# Minibinder design against a DUF1415 domain-containing protein from Saprospirales

Target sequence: MNAQDYIAHTRRWLEQIVIGLNFCPFAAKPYRLGQVRIQVSEATTTEGLSADLIAEGEYLISRPWKEVETTLLIHPHVLSNFFDYNGYLREVEALIIEENWEGVLQVASFHPDYQFGGEAPDAVSNYTNRSPYPMLHLIREERLEAALEHYEAPEDIPNRNIARLEAMGRTGILDLLHQIKSKSKT

Starting minibinder: RSLRERFRRALRQAINLLRYFRARRRDRDGEDDEDDFRYSPDFIIFRVLLRRAVRLLRRYLRERRR

In silico complex, binder last:
Amino acid sequence: MNAQDYIAHTRRWLEQIVIGLNFCPFAAKPYRLGQVRIQVSEATTTEGLSADLIAEGEYLISRPWKEVETTLLIHPHVLSNFFDYNGYLREVEALIIEENWEGVLQVASFHPDYQFGGEAPDAVSNYTNRSPYPMLHLIREERLEAALEHYEAPEDIPNRNIARLEAMGRTGILDLLHQIKSKSKT
Amino acid sequence: RSLRERFRRALRQAINLLRYFRARRRDRDGEDDEDDFRYSPDFIIFRVLLRRAVRLLRRYLRERRR
Repeated sequence: MNAQDYIAHTRRWLEQIVIGLNFCPFAAKPYRLGQVRIQVSEATTTEGLSADLIAEGEYLISRPWKEVETTLLIHPHVLSNFFDYNGYLREVEALIIEENWEGVLQVASFHPDYQFGGEAPDAVSNYTNRSPYPMLHLIREERLEAALEHYEAPEDIPNRNIARLEAMGRTGILDLLHQIKSKSKT
Repeated sequence: RSLRERFRRALRQAINLLRYFRARRRDRDGEDDEDDFRYSPDFIIFRVLLRRAVRLLRRYLRERRR
């Protein structure tokens, strides 16, 4: 599978799940305007992934937000185990501090086997963060803050997402996720 | 919206998200670890709202002195 396949599946996930089910209400506009950068890390080690994360963070900061509002860094060849991935996020936090990104960038987590603390592995609520591949979402704090200023009741987003997933049921969301990786017509 | 209203709004939103995180953890025996949520989009929203509330409060207090 090449980088374009990972990117194509991720675009379908964004369109059909993240935006289509309104899991992130701030995603539709930047996606429609071509402002979401999607990159693939070829790293096979966490050291390599961290180097790619630093490069993508520097790139994001160097560009106007109207050109690149946010970046998804797909890493299909490292941290396939969710608990290793979740442990690595402590390194991401340290990296944010070391690179002086505090108040500038945030990194959100997405993983095929994502599991929220306090949830069973098969809880449907985990699916808000179950992406087709492991990835790191680089977010500009200033852009998220601006979006939040004009959005009514952002504190209700998690419960609305859970309610949507509960209404669909596990079979419903699994069918969508399987279709995203299908080579059939979209 | 005035600075005071914007501060109260941001603070209320942050507090409501914190209550959400507490509600999700209460059935997890022996694992009351905030790190489980630190990198979720919901926690990032909470962090940004809290930072915003602090900024608005600082600005409000400066403007009151004048």

All structures and binding outcomes described here were computed, not measured.

## The central loop and its flanking helices

The first design made D36Q in the binder's central loop, where Asp36 lay against the target's Gly117. It ranked level with the starting sequence, which remained the incumbent. Gln36 added a hydrogen bond to Gly117's backbone, to no evident benefit.

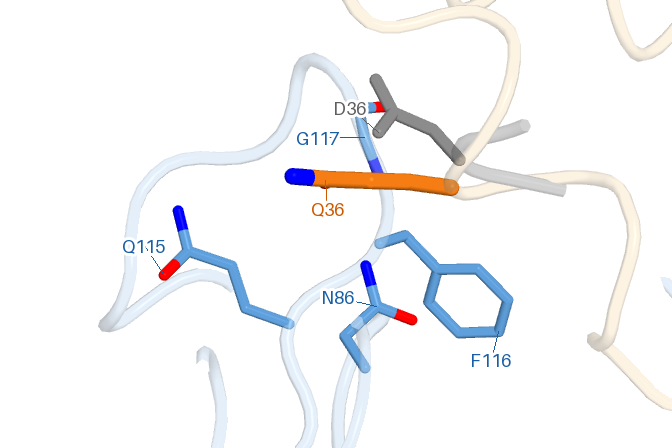
D36Q near Phe116 and Gly117, with the old side chain gray, the new one orange and target residues blue. Here and below, any dashes link polar atoms that lie close in one sampled model; the text follows the consensus of the predictions, so the two can differ.

The next design combined L17M, D36Q, I44R and R52S. Besides the Asp36 contact, this involved Leu17's packing on the target's Glu155 and Pro158, Ile44's on Gln106 and Ala108, and Arg52's salt bridges to Glu145 and Glu149. It ranked lower and could not be placed reliably on the target. A long, charged arginine may have fitted poorly in Ile44's place, though it was not tested alone.

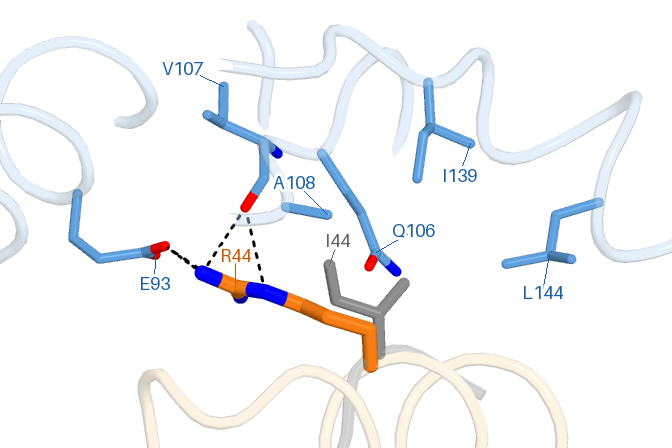
I44R beside target Gln106 and Ala108.

L49A shortened a second-helix leucine that rested on the target's Leu148. The rank was essentially unchanged, and the incumbent stayed. Ala49 only grazed Leu148, but the binder's Gln13 now reached that residue, perhaps compensating.

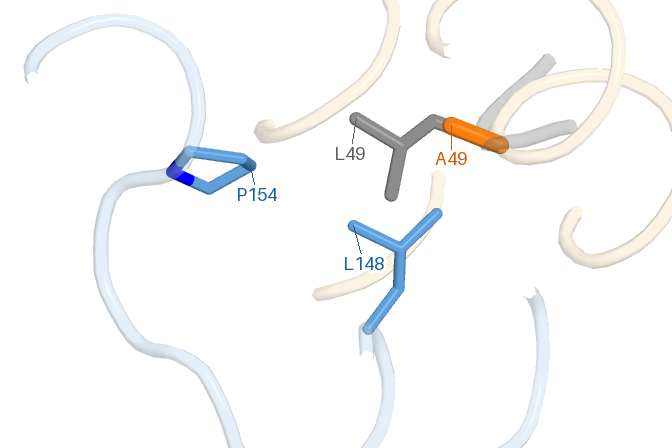
L49A with target Leu148 and Pro154.

Y20F and F37N came together. First-helix Tyr20 had packed against the target's Pro158 and Asn159, and loop residue Phe37 against Phe116. This design ranked higher and became the incumbent. Phe20 extended its packing to the target's Ile162, while Asn37 hydrogen-bonded to Gly117's backbone. Losing the hydroxyl plausibly suited the nonpolar proline and isoleucine, but either mutation could have contributed.

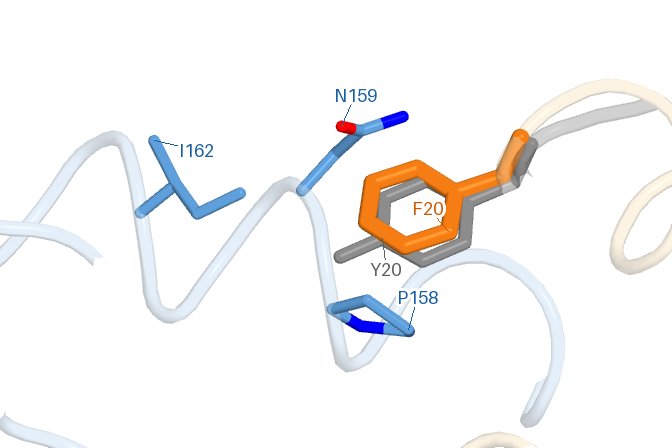
Y20F among target Pro158, Asn159 and Ile162.

L17T, R38Y, I44V and R52M followed. Leu17, Ile44 and Arg52 had the target partners already described, and Arg38 formed a salt bridge with the target's Glu93. The result ranked lower, without a dependable binding mode. Removing positive charges and shrinking nonpolar side chains could both have hurt.

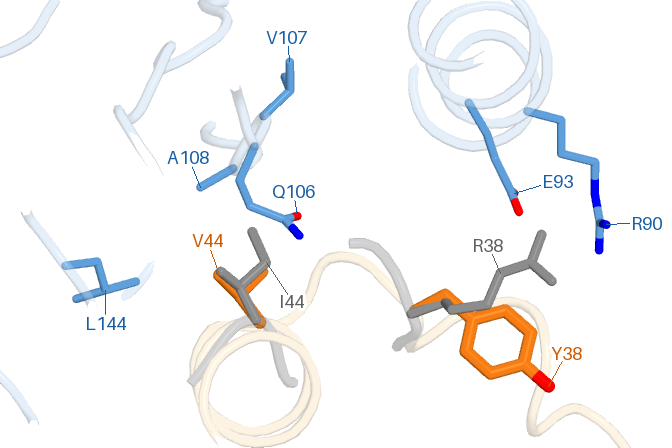
I44V and R38Y with target Glu93, Gln106 and Ala108.

Another design carried R9Y, R24E, Y39A and L49A. On the target, Arg9 had hydrogen-bonded to the backbone of Glu149 and Tyr151, Arg24 had met Phe116 and Glu119, and Leu49 had touched Leu148. Tyr39 had packed on Leu89 and Glu93, with backbone hydrogen bonding to Ser109. The combination ranked lower, and its placement was uncertain. L49A had been tolerated earlier, so likelier causes included the missing Tyr39 ring and an acid facing Glu119.

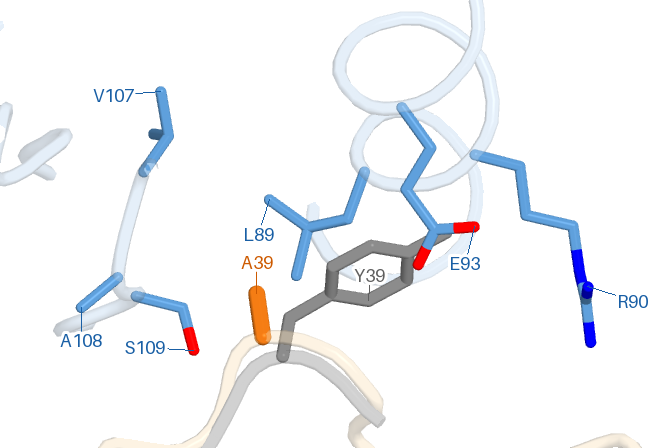
Y39A near target Leu89, Glu93 and Ser109.

## Charged positions around the interface

F46Y and R52F altered the second helix, where Phe46 had no lasting target contact and Arg52 paired with the target's Glu145 and Glu149. The design ranked below the incumbent. Tyr46 found no steady partner, and Phe52 lay against both glutamates without salt bridges. The binder's Val48 also lost contact with the target's Leu148, so the cause was ambiguous.

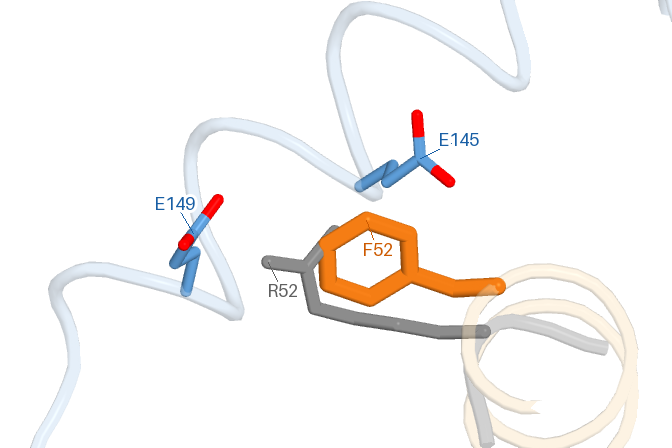
R52F opposite target Glu145 and Glu149.

R24K was paired with D36Q. Arg24 had packed on the target's Phe116 and formed a salt bridge with Glu119, while Asp36 hydrogen-bonded to Asn86. A lower rank followed. Lys24 kept the salt bridge but lost the packing, and Gln36 contacted the target's Asn86, Gln115 and Gly117. Since D36Q had been neutral earlier, arginine's broad, flat end may have mattered against Phe116.

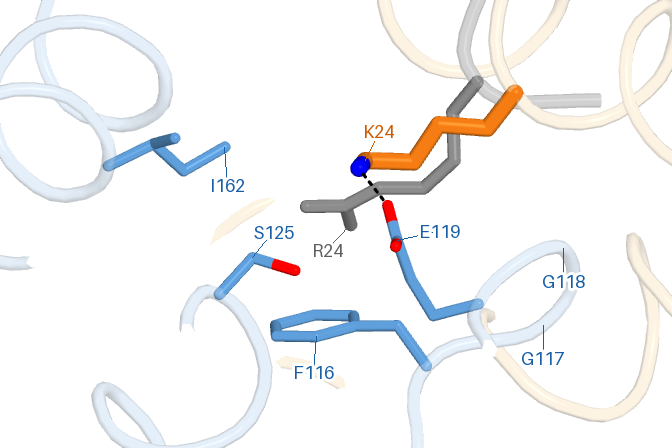
R24K with target Phe116 and Glu119.

D27K reversed the charge of a first-helix residue with no stable target partner. On its own it ranked lower and left the complex poorly defined, which Asp27's contacts did not explain.

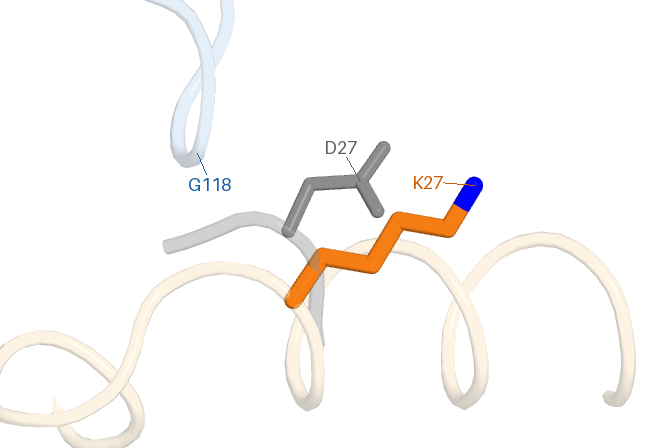
D27K near target Gly118.

## Around Phe116, Pro158 and the target's strands

R9K, S40D, P41K and D42E were made together. Arg9 had bonded to the target's backbone, Ser40 had rested on Phe116, Pro41 had brushed Ala108, Phe110 and Asn129, and Asp42 had touched Pro158. This design ranked far lower, with no convincing docked arrangement. New charges in a close-fitting region, or losing the proline that began the second helix, may have been responsible.

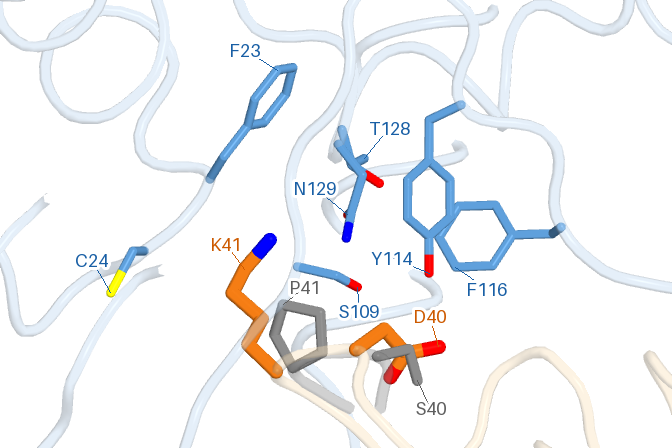
S40D and P41K near target Ser109, Phe116 and Asn129.

Q13M, L17N, F20Y and V48I involved both helices. Gln13, Leu17 and Phe20 had lined the target's surface from Pro154 to Ile162, and Val48 had packed on Glu141, Glu145 and Leu148. The set ranked far below the incumbent and yielded no trustworthy complex. Added polarity beside Pro158 was one possible reason.

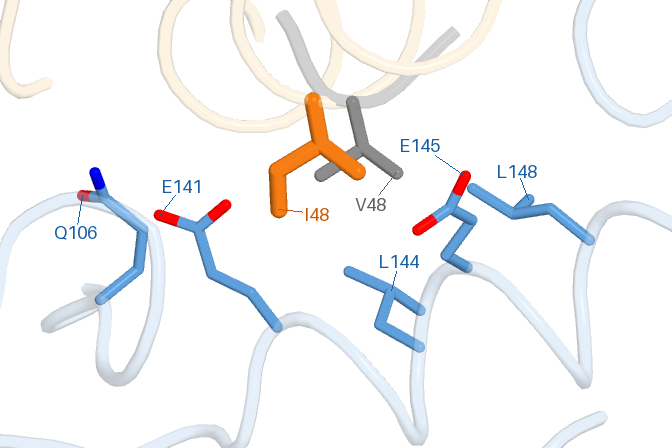
V48I among target Glu141, Glu145 and Leu148.

D33A removed a loop charge that had no persistent target contact. It ranked lower. Ala33 touched the target's Gly117, but the binder's Arg38 now sat near the target's like-charged Arg90, and Asp36 lost its hydrogen bond to the target's Asn86. The loop may have shifted unfavorably.

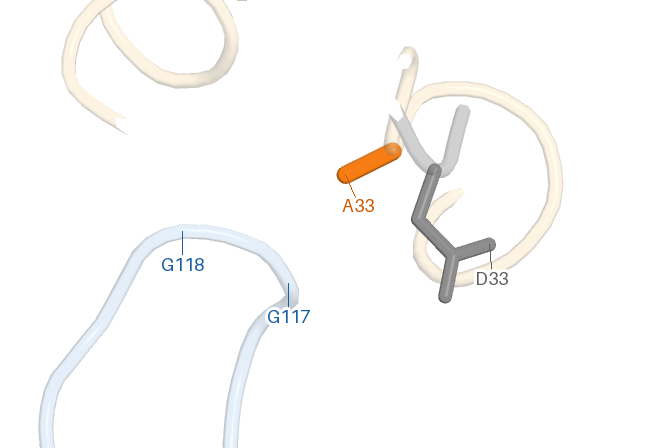
D33A beside target Gly117 and Gly118.

Y39H changed the loop residue that packed on the target's Leu89 and Glu93 and hydrogen-bonded to Glu93 and Ser109. Ranking higher, it took over as the incumbent. His39 preserved those contacts and added a hydrogen bond to the backbone of the target's Val107. Its smaller, nitrogen-containing ring apparently suited the strand edge, even though the binder's Asp36 lost its bond to Asn86.

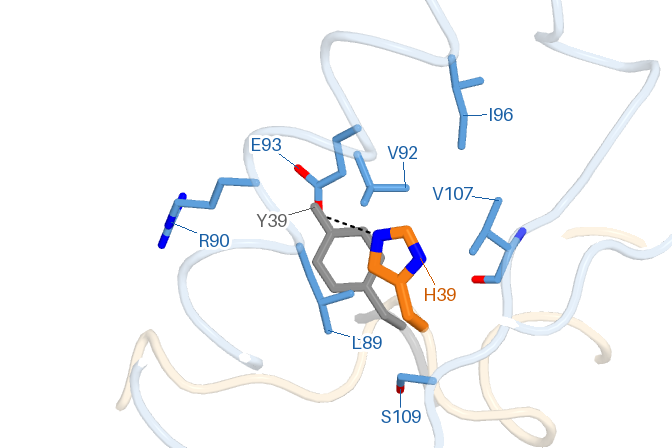
Y39H with target Leu89, Glu93, Val107 and Ser109.

## The Leu148 patch and the Glu119 loop

The next design joined D27K, D33A, I45M and R52F. Asp27 and Asp33 lacked steady partners, Ile45 touched the target's Leu148, and Arg52 formed its salt bridges with Glu145 and Glu149. It ranked higher, and all four mutations were carried forward.

Met45 reached across the target's Leu148, Ile157 and Pro158, Lys27 paired with Glu119, and Phe52 packed on Glu145 and Glu149. Ala33 made no steady contact, while the binder's Asn37 switched its hydrogen bonding to the target's Ser109 and Tyr114. Flexible methionine plausibly filled the nonpolar patch better, but it was never isolated. The other three mutations had appeared in lower-ranking designs, so their effects may have depended on context, including His39.

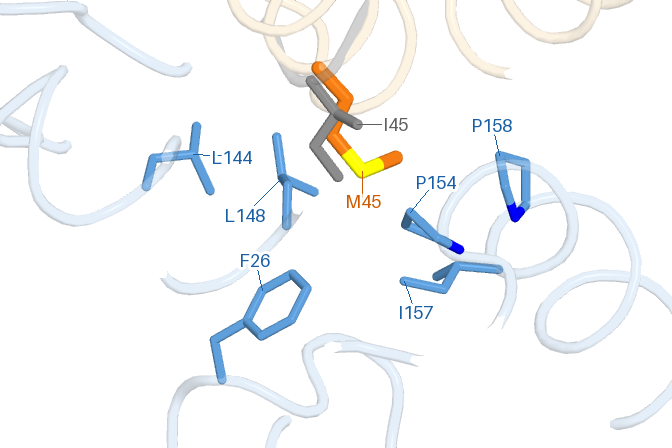
I45M with target Leu148, Ile157 and Pro158.

F20Y restored the hydroxyl to the ring that packed on the target's Pro158, Asn159 and Ile162. This single mutation ranked far lower. Tyr20 no longer reached Ile162, and the binder's Leu17 lost contact with Pro158. The hydroxyl probably prevented close packing here, supporting a role for Y20F in the earlier gain.

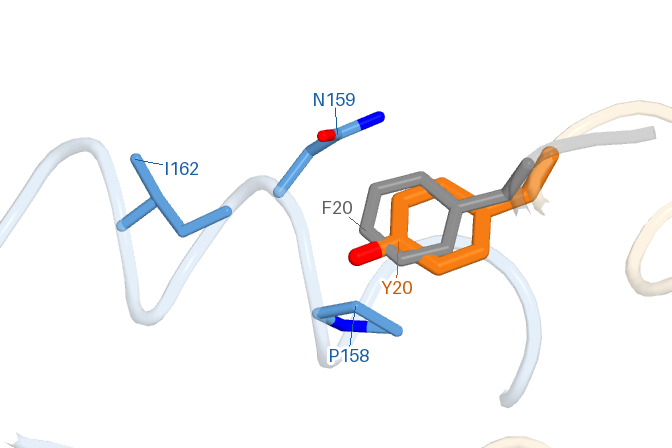
F20Y facing target Pro158, Asn159 and Ile162.

R1M, R24K, S40T and L49M came next. Arg1 had only skimmed the target's Glu149, Arg24 had packed on Phe116 and Glu119, Ser40 on Phe116, and Leu49 on Leu148. The design ranked lower. Thr40 and Met49 kept their partners, but Met1 had none and Lys24 made only glancing contact. The binder's Leu17 and Met45 both left the target's Pro158, suggesting looser packing that could not be traced to one mutation.

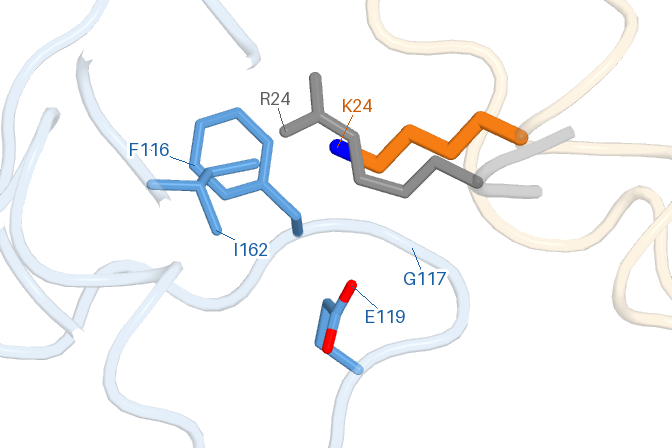
R24K near target Phe116, Gly117 and Glu119.

R25A and R47K replaced arginines that, respectively, grazed the target's Gly117 and Gly118 and hydrogen-bonded to Gln106. They ranked about even with the incumbent, which was retained. Ala25 remained peripheral and Lys47 kept the hydrogen bond, so either basic side chain seemed adequate there.

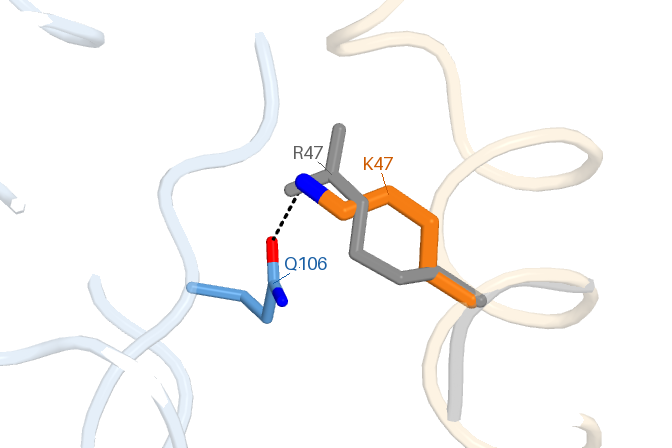
R47K beside target Gln106.

R24W, K27H, S40I and M45Y introduced rings and a branched side chain. Arg24, Lys27 and Ser40 had covered the target's Phe116 and Glu119, and Met45 the Leu148 patch. The design ranked far lower, with no reliable position on the target. Crowding and reduced positive charge near Glu119 were both plausible causes.

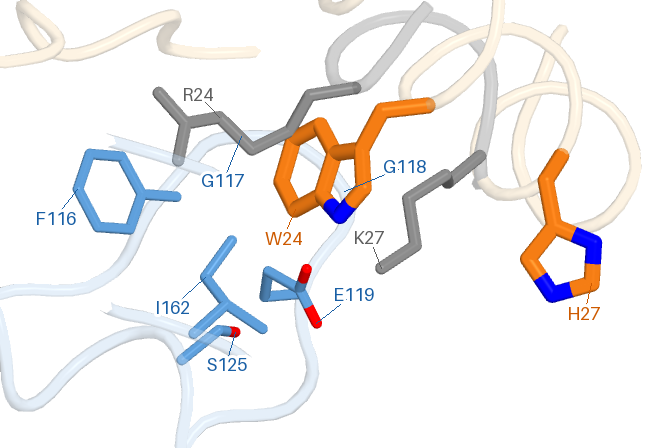
R24W and K27H around target Phe116, Gly118 and Glu119.

## What the predictions favor

The best design carried Y20F, D27K, D33A, F37N, Y39H, I45M and R52F. It ranked far higher than the start and had a confidently predicted interface.

Final sequence: RSLRERFRRALRQAINLLRFFRARRRKRDGEDAEDDNRHSPDFIMFRVLLRFAVRLLRRYLRERRR

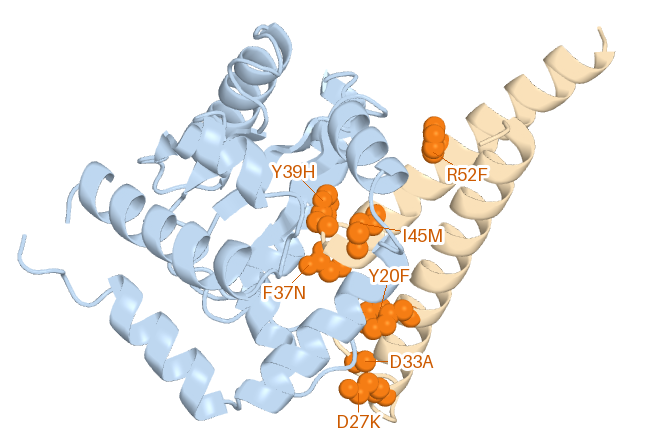
The final complex, with the target pale blue, the binder pale orange and side chains that differ from the start as orange spheres.

The predictions most clearly favored binder Phe20 against the target's Pro158 and Ile162, and binder His39 beside the strand carrying Val107 and Ser109. The best design surrounded these with nonpolar packing from Leu17, Ile44, Met45 and Val48, and hydrogen bonds from Asn37.

The target's acidic residues generally suited basic partners: binder Lys27 at Glu119, Arg6 at Glu149, Arg51 at Glu141 and Arg55 at Glu145. Arginine appeared preferable to lysine at position 24, beside the target's Phe116. Position 47 accepted lysine, position 49 accepted alanine, and the best design did without salt bridges at position 52.

The clearest thing to avoid was a hydroxyl on the ring at position 20. Polar residues at 17, charges at 40, 41 or 44, and bulky rings at 24 or 45 also looked unfavorable, though only in combinations. D27K and D33A each ranked lower alone and were favored only as part of the final set.